# Side-chain swaps in a minibinder against a UspA domain

The starting design is a 69-residue minibinder that lays a strand and a helix against a UspA domain-containing protein from Betaproteobacteria.

Target sequence: MKILVAVDGSKFSLHAVKYAAKLVAGLQSGPHSITLICVHDDTGLNHAKSFVGKAAVADYLREVCEKELKPARKLLEAAGIRHDMVERTGHVAKEILDCAGKGKFDLVVLGSKGRGAIADLLIGSVAQRVLAAARQPVLLVK

Starting design: GVKNIGVMLVPLVDNERSRRAFERFMERVGGSEDLEVRREGDRVTLPIAEDPSERLYRAILDLLEELAQ

Predicted structure:
Amino acid sequence: MKILVAVDGSKFSLHAVKYAAKLVAGLQSGPHSITLICVHDDTGLNHAKSFVGKAAVADYLREVCEKELKPARKLLEAAGIRHDMVERTGHVAKEILDCAGKGKFDLVVLGSKGRGAIADLLIGSVAQRVLAAARQPVLLVK
Amino acid sequence: GVKNIGVMLVPLVDNERSRRAFERFMERVGGSEDLEVRREGDRVTLPIAEDPSERLYRAILDLLEELAQ
């Protein structure tokens, strides 16, 4: 089973990673793996690209993604779970859906909310958009 | 009660295998589980518990493995 887990540095995305790891530990048929996806929304950085160049912006976004992925990567390493990491640039929900389809993932796992969410709110906008369009089972974790 | 930590949405559209997998899931869960399943057209939503019963947990894993085939 191939499982795609979206990571944005929030506690909700880390809860999603923990639950995905729990599922993998319970699955009997093999092999199983987790792919962590981190999406960079760069639409607010067009002016920075003009001043410092595209390569400098790309390096900055990579560093942000590495920081956001680090807790999730360490969790999966400690659990002994087979995993890799994927970085994308663009519209968050669109890039998640595209990766899930083209990578032929069997399950998509998200935090119910993202970075900066208030705990008493409903489902975040990324999660709502993924639920509306996904062709795979989608698991939202609080 | 059981504490729910999430929800799972299962699309059943355009796939007889996924419909049969979900039917087997419901048979494995049986009527004795207090599981609130919602169906909206060709999609079902089921709650995910933090500490599910062994039967429910196995049924969820079997469903996921069958959907992956």

The binder's first strand and the loop before it form backbone hydrogen bonds with target V138, L140 and K142. Its second helix lies along target K22 to L27 and reaches M1, D106 and L107. All structures here are predictions, and each swap's effect is inferred from them rather than measured.

## I to W at position 48, Y to Q at position 57

Binder I48 rests against target Y19 and L139, while Y57 touches target K22 and hydrogen-bonds to its backbone. The mutant is predicted to bind far worse. Q57 still bonds to K22, but W48 meets a different target patch: S112, I123, L140 and K142. This suggests a shifted binder, though either swap could be responsible.

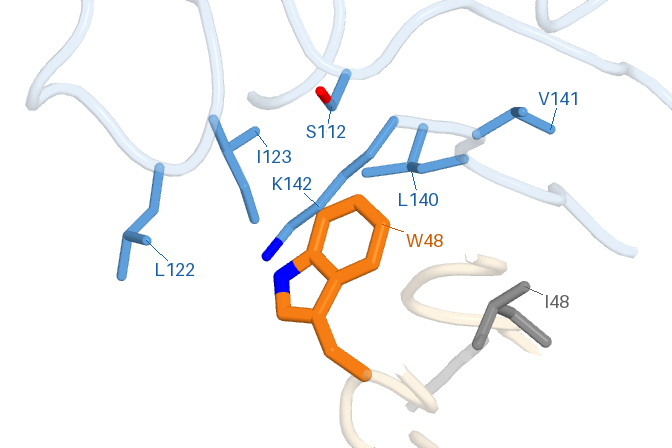
I to W at position 48, with the old binder overlaid on the new pose, showing the old side chain in gray, the new in orange and target residues including I123 and L140 in blue. Only one of the repeated predictions is pictured each time, with dashes for its possible hydrogen bonds; the description keeps to bonds found in a majority of the models.

## L to Y at position 64

Binder L64 sits among target M1, L23 and L107. Predicted affinity falls sharply. The mutant cannot be placed reliably, perhaps because a large ring with a polar tip fits this hydrophobic pocket poorly.

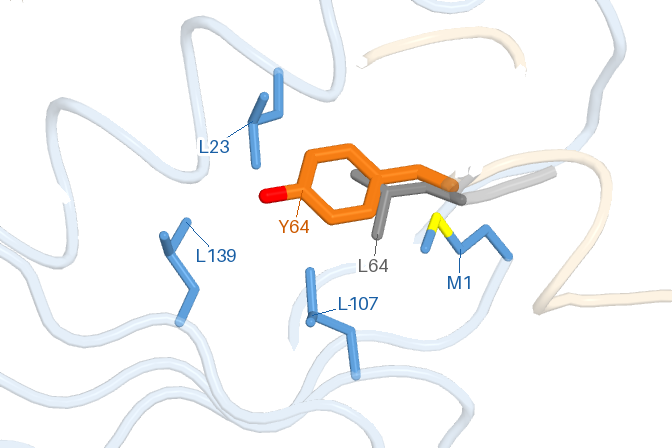
Y replaces L at position 64, beside target M1, L23 and L107.

## M to L at position 8, R to Y at position 58

Binder M8 touches target L139, and R58 hydrogen-bonds to the backbone of target G26. Predicted binding hardly changes, so the starting design stays. L8 keeps the L139 contact, Y58 only grazes G26, and binder E65 loses its bond to target Q28. The lost bonds appear to matter little.

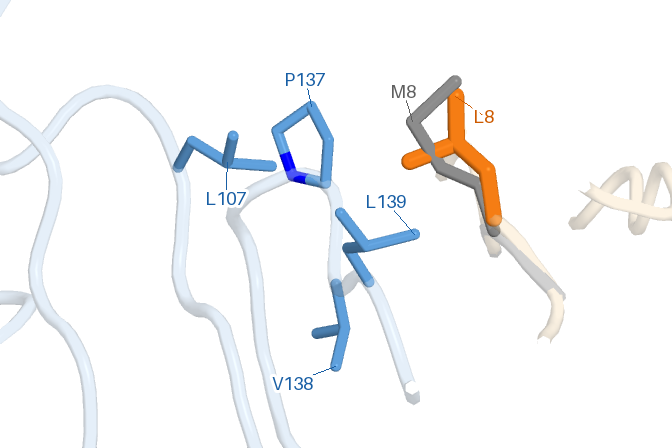
L replaces M at position 8, near target P137 and L139.

## L to R at position 64, E to R at position 65

Binder L64 fills the hydrophobic pocket, while E65 touches target L27 and bonds to the backbones of target Q28 and S29. The modelled interface deteriorates badly, and no dependable pose emerges. Burying a charge at position 64 is a plausible cause, although the swaps are not separated.

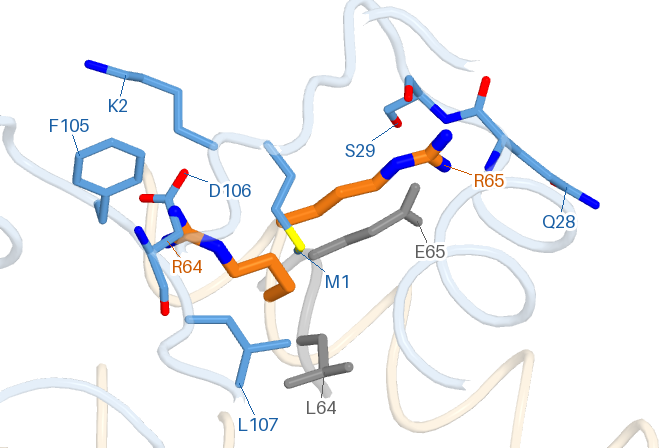
R replaces L64 and E65, with the mutant overlaid on the earlier pose near target M1, Q28 and L107.

## L to T at position 61

Binder L61 lies against target L23, G26 and L27. Predicted affinity holds level, and the swap is not kept. The shorter T61 loses L23, but binder R43, A49 and Y57 gain hydrogen bonds to target A132, Y19 and G26 respectively, which may compensate.

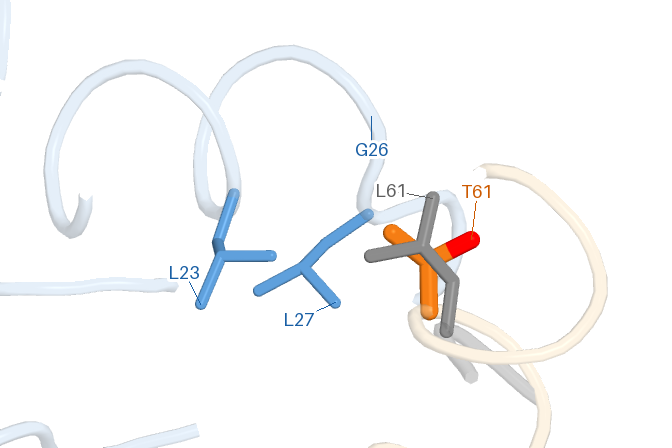
T replaces L at position 61, beside target L23, G26 and L27.

## I to F at position 60

Binder I60, in the second helix, makes no consistent target contact. The swap is predicted to improve binding, and this mutant becomes the working design. F60 reaches target L23, as binder Y57 now does too. Binder L67 meets target P137, and R43 bonds to the backbone of target A132. In this setting, the longer ring probably covers hydrophobic surface that isoleucine cannot reach.

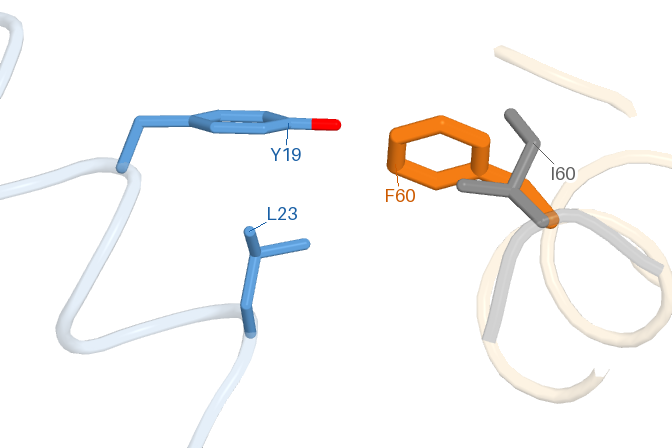
F replaces I at position 60, near target Y19 and L23.

## L to R at position 64, A to G at position 68

Binder L64 contacts target M1, L23 and L107, and A68 contacts target M1 and D106. Predicted affinity falls far below that of the working design, with no trustworthy pose. Glycine may loosen the helix, but R64 is common to two poor mutants, which points toward the charge.

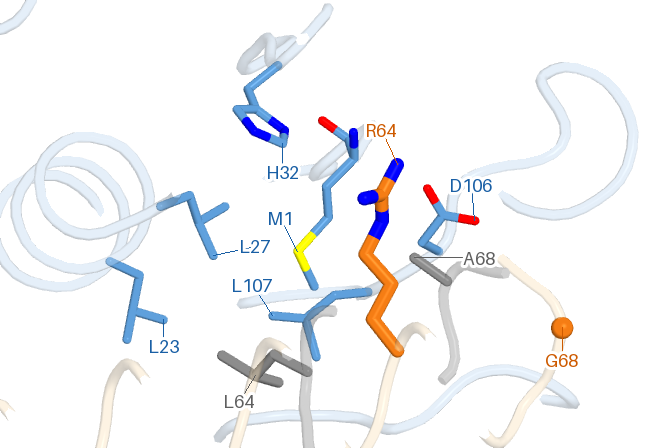
R replaces L64 and G replaces A68, near target M1, L23, D106 and L107.

## M to Q at position 8, P to F at position 11

In the working design, M8 touches target P137 and L139, and P11 touches target R135 and Q136. The modelled interface improves, and both swaps are carried forward.

The strand pairing slips by one residue. Binder Q8 takes over from V7 in the backbone bond to target L140, and G6 takes over from I5 at target K142. Binder V7 now rests on target Y19 and L139, I5 leaves Y19, and F11 meets target P137. Replacing proline frees the backbone and may permit this alignment, but neither swap can be credited alone.

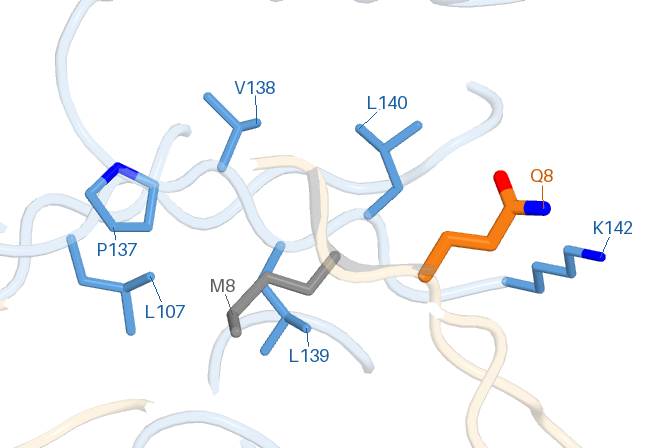
Q replaces M at position 8, alongside target V138, L139 and L140.

## K to P at position 3, R to I at position 38

Neither binder K3, in a loop, nor R38, in the second strand, has a lasting target contact. The mutant is predicted to bind about as well and is set aside. The new residues also stay off the target, which likely explains the result.

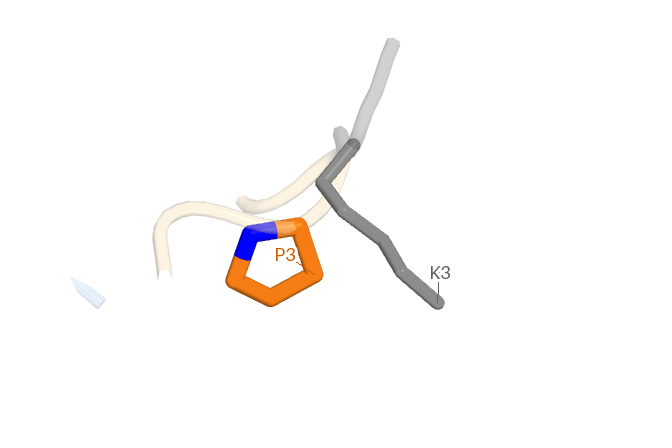
P replaces K at position 3, with no target residue close enough to draw.

## E to P at position 54

Binder E54 belongs to the second helix and has no regular partner on the target. The modelled interface is no better or worse, so E54 stays. P54 gains no contact either. Proline often disrupts helices, but this position may be early enough in the helix to accept it.

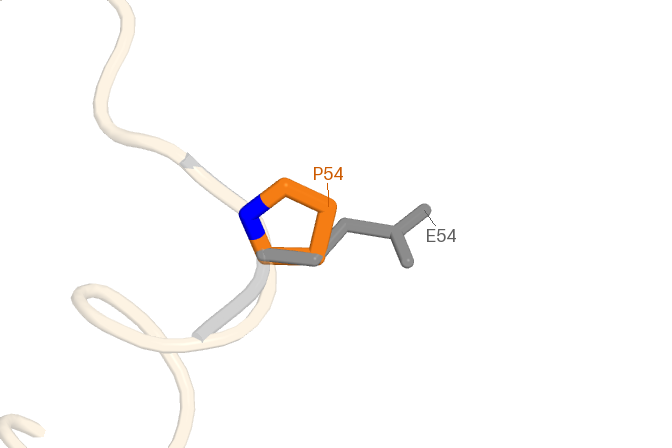
P replaces E at position 54, with no target residue in range.

## R to T at position 58

Binder R58 hydrogen-bonds to the backbone of target G26. Predicted affinity is essentially unchanged, and R58 is retained. T58 has no stable contact, again suggesting that this bond is dispensable.

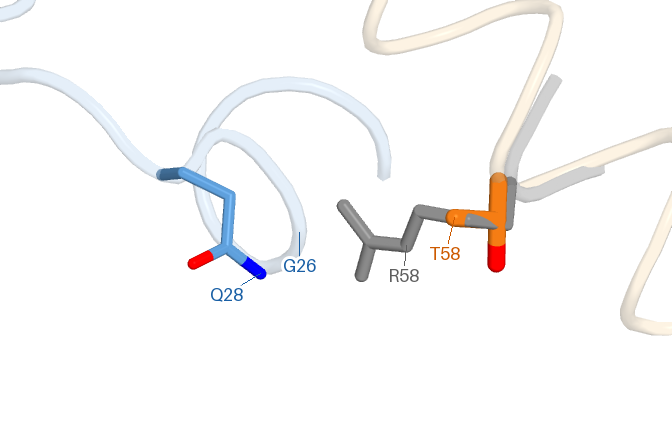
T replaces R at position 58, near target G26 and Q28.

## G to S at position 1, L to F at position 63

Binder G1 and L63 lack persistent target contacts. The swaps have little effect on predicted binding and are dropped. Neither new residue engages the target. Binder F60 loses the contacts it has by now with target Y19 and L139, so these may contribute little.

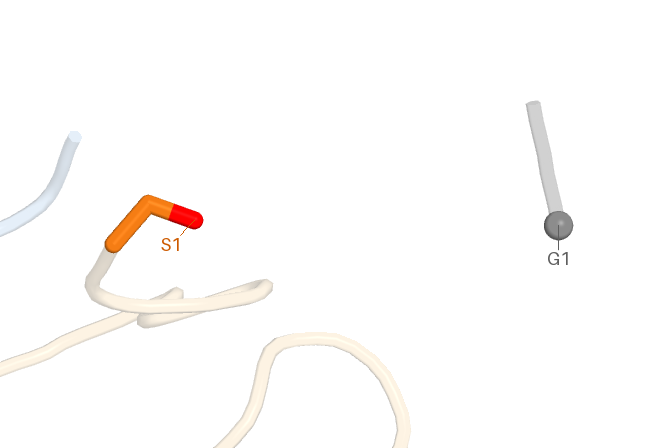
S replaces G at position 1, with the old binder overlaid on the new pose and no target residue nearby.

## L to I at position 61, L to F at position 64

Binder L61 touches target L23, G26 and L27, while L64 touches target L23 and L107. Together the swaps are predicted to impair binding severely. I61 loses G26, and F64 trades L107 for target M1. Binder Y57 gains target G26, and F60 loses target Y19. Since position 61 tolerates threonine and tyrosine alone at 64 fares badly, the ring is the likelier cause.

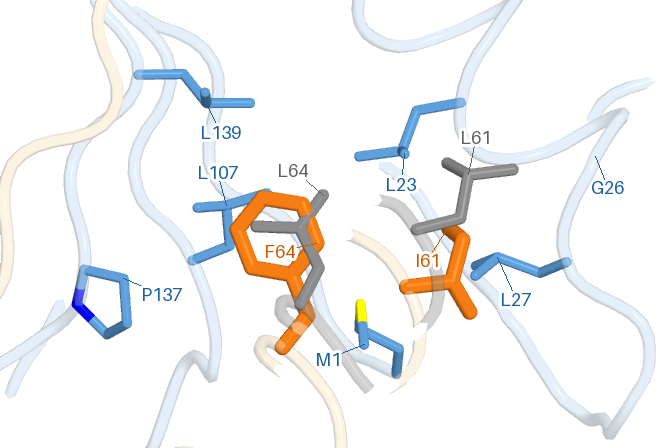
I replaces L61 and F replaces L64, among target M1, L23, L27 and L107.

## Q to M at position 8, F to V at position 60

Binder Q8 pairs with the backbone of target L140, and F60 touches target Y19, L23 and L139. Predicted affinity stays about the same, and the working design stands. M8 keeps the backbone bond, so the shifted pairing does not need glutamine. V60 loses the ring's contacts, and the contacts do not explain why that costs so little. The ring may matter less once the strand has moved.

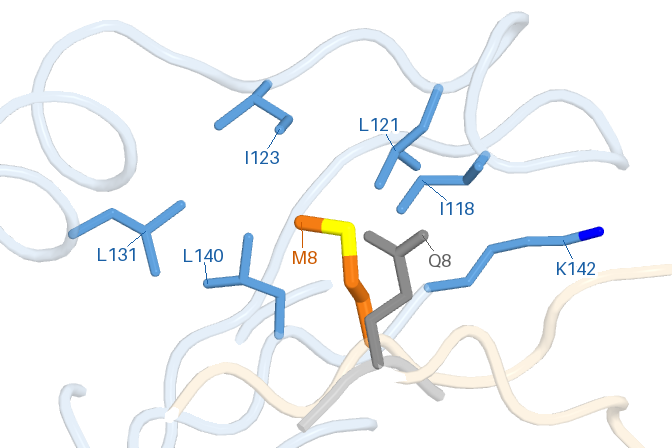
M replaces Q at position 8, near target I123, L140 and K142.

## V to F at position 10

Binder V10 touches target L131 and pairs with the backbone of target V138. The mutant is predicted to bind comparably and is not adopted. F10 keeps both interactions and adds target L140, so the site seems to have room for a ring without rewarding it.

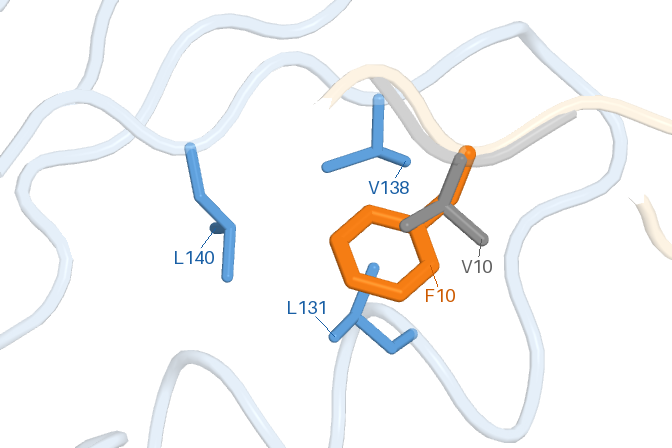
F replaces V at position 10, beside target L131, V138 and L140.

## R to H at position 43, L to I at position 64

Binder R43 bonds to the backbone of target L131, and L64 touches target L23 and L107. Predicted binding holds steady, and neither swap is kept. H43 only brushes L131, I64 contacts target M1 instead, and binder Y57 loses target L23. Isoleucine is probably tolerated because it matches leucine in size and hydrophobicity.

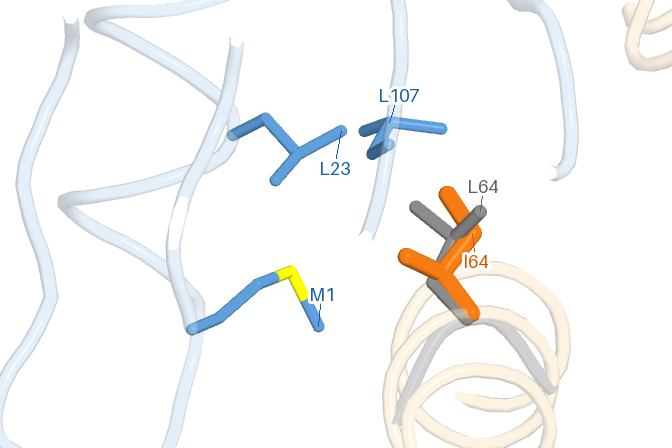
I replaces L at position 64, beside target M1, L23 and L107.

## The final design and what the target wants

The best design carries M to Q at position 8, P to F at position 11 and I to F at position 60. It is predicted to bind far better than the start, with a confidently modelled interface.

Final design: GVKNIGVQLVFLVDNERSRRAFERFMERVGGSEDLEVRREGDRVTLPIAEDPSERLYRAFLDLLEELAQ

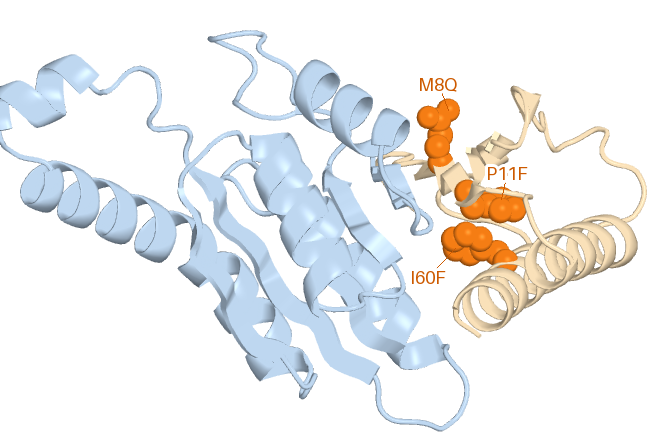
The whole final complex, with the target pale blue, the binder pale orange and side chains that differ from the start as orange spheres.

The predictions favor a binder that combines strand pairing with a hydrophobic helix face. Binder positions 6, 8 and 10 bond through their backbones to target K142, L140 and V138, and accept some variety: Q or M at 8, V or F at 10. Hydrophobic binder V7 and L9 cover target L139, and F11 covers target P137, though F11 is never tested alone.

On the binder's helix, position 64 appears the most selective. The predictions favor leucine or isoleucine there, and every mutant with an aromatic ring or arginine at that site fares far worse. Phenylalanine at 60 helps before the strand shifts, although valine, paired with M8, later does about as well. Position 61 accepts leucine or threonine. The hydrogen bonds from binder R43 and R58 look optional, and the swaps that stay off the target bring no predicted gain. The main things to avoid are extra bulk and positive charge in the pocket formed by target M1, L23 and L107.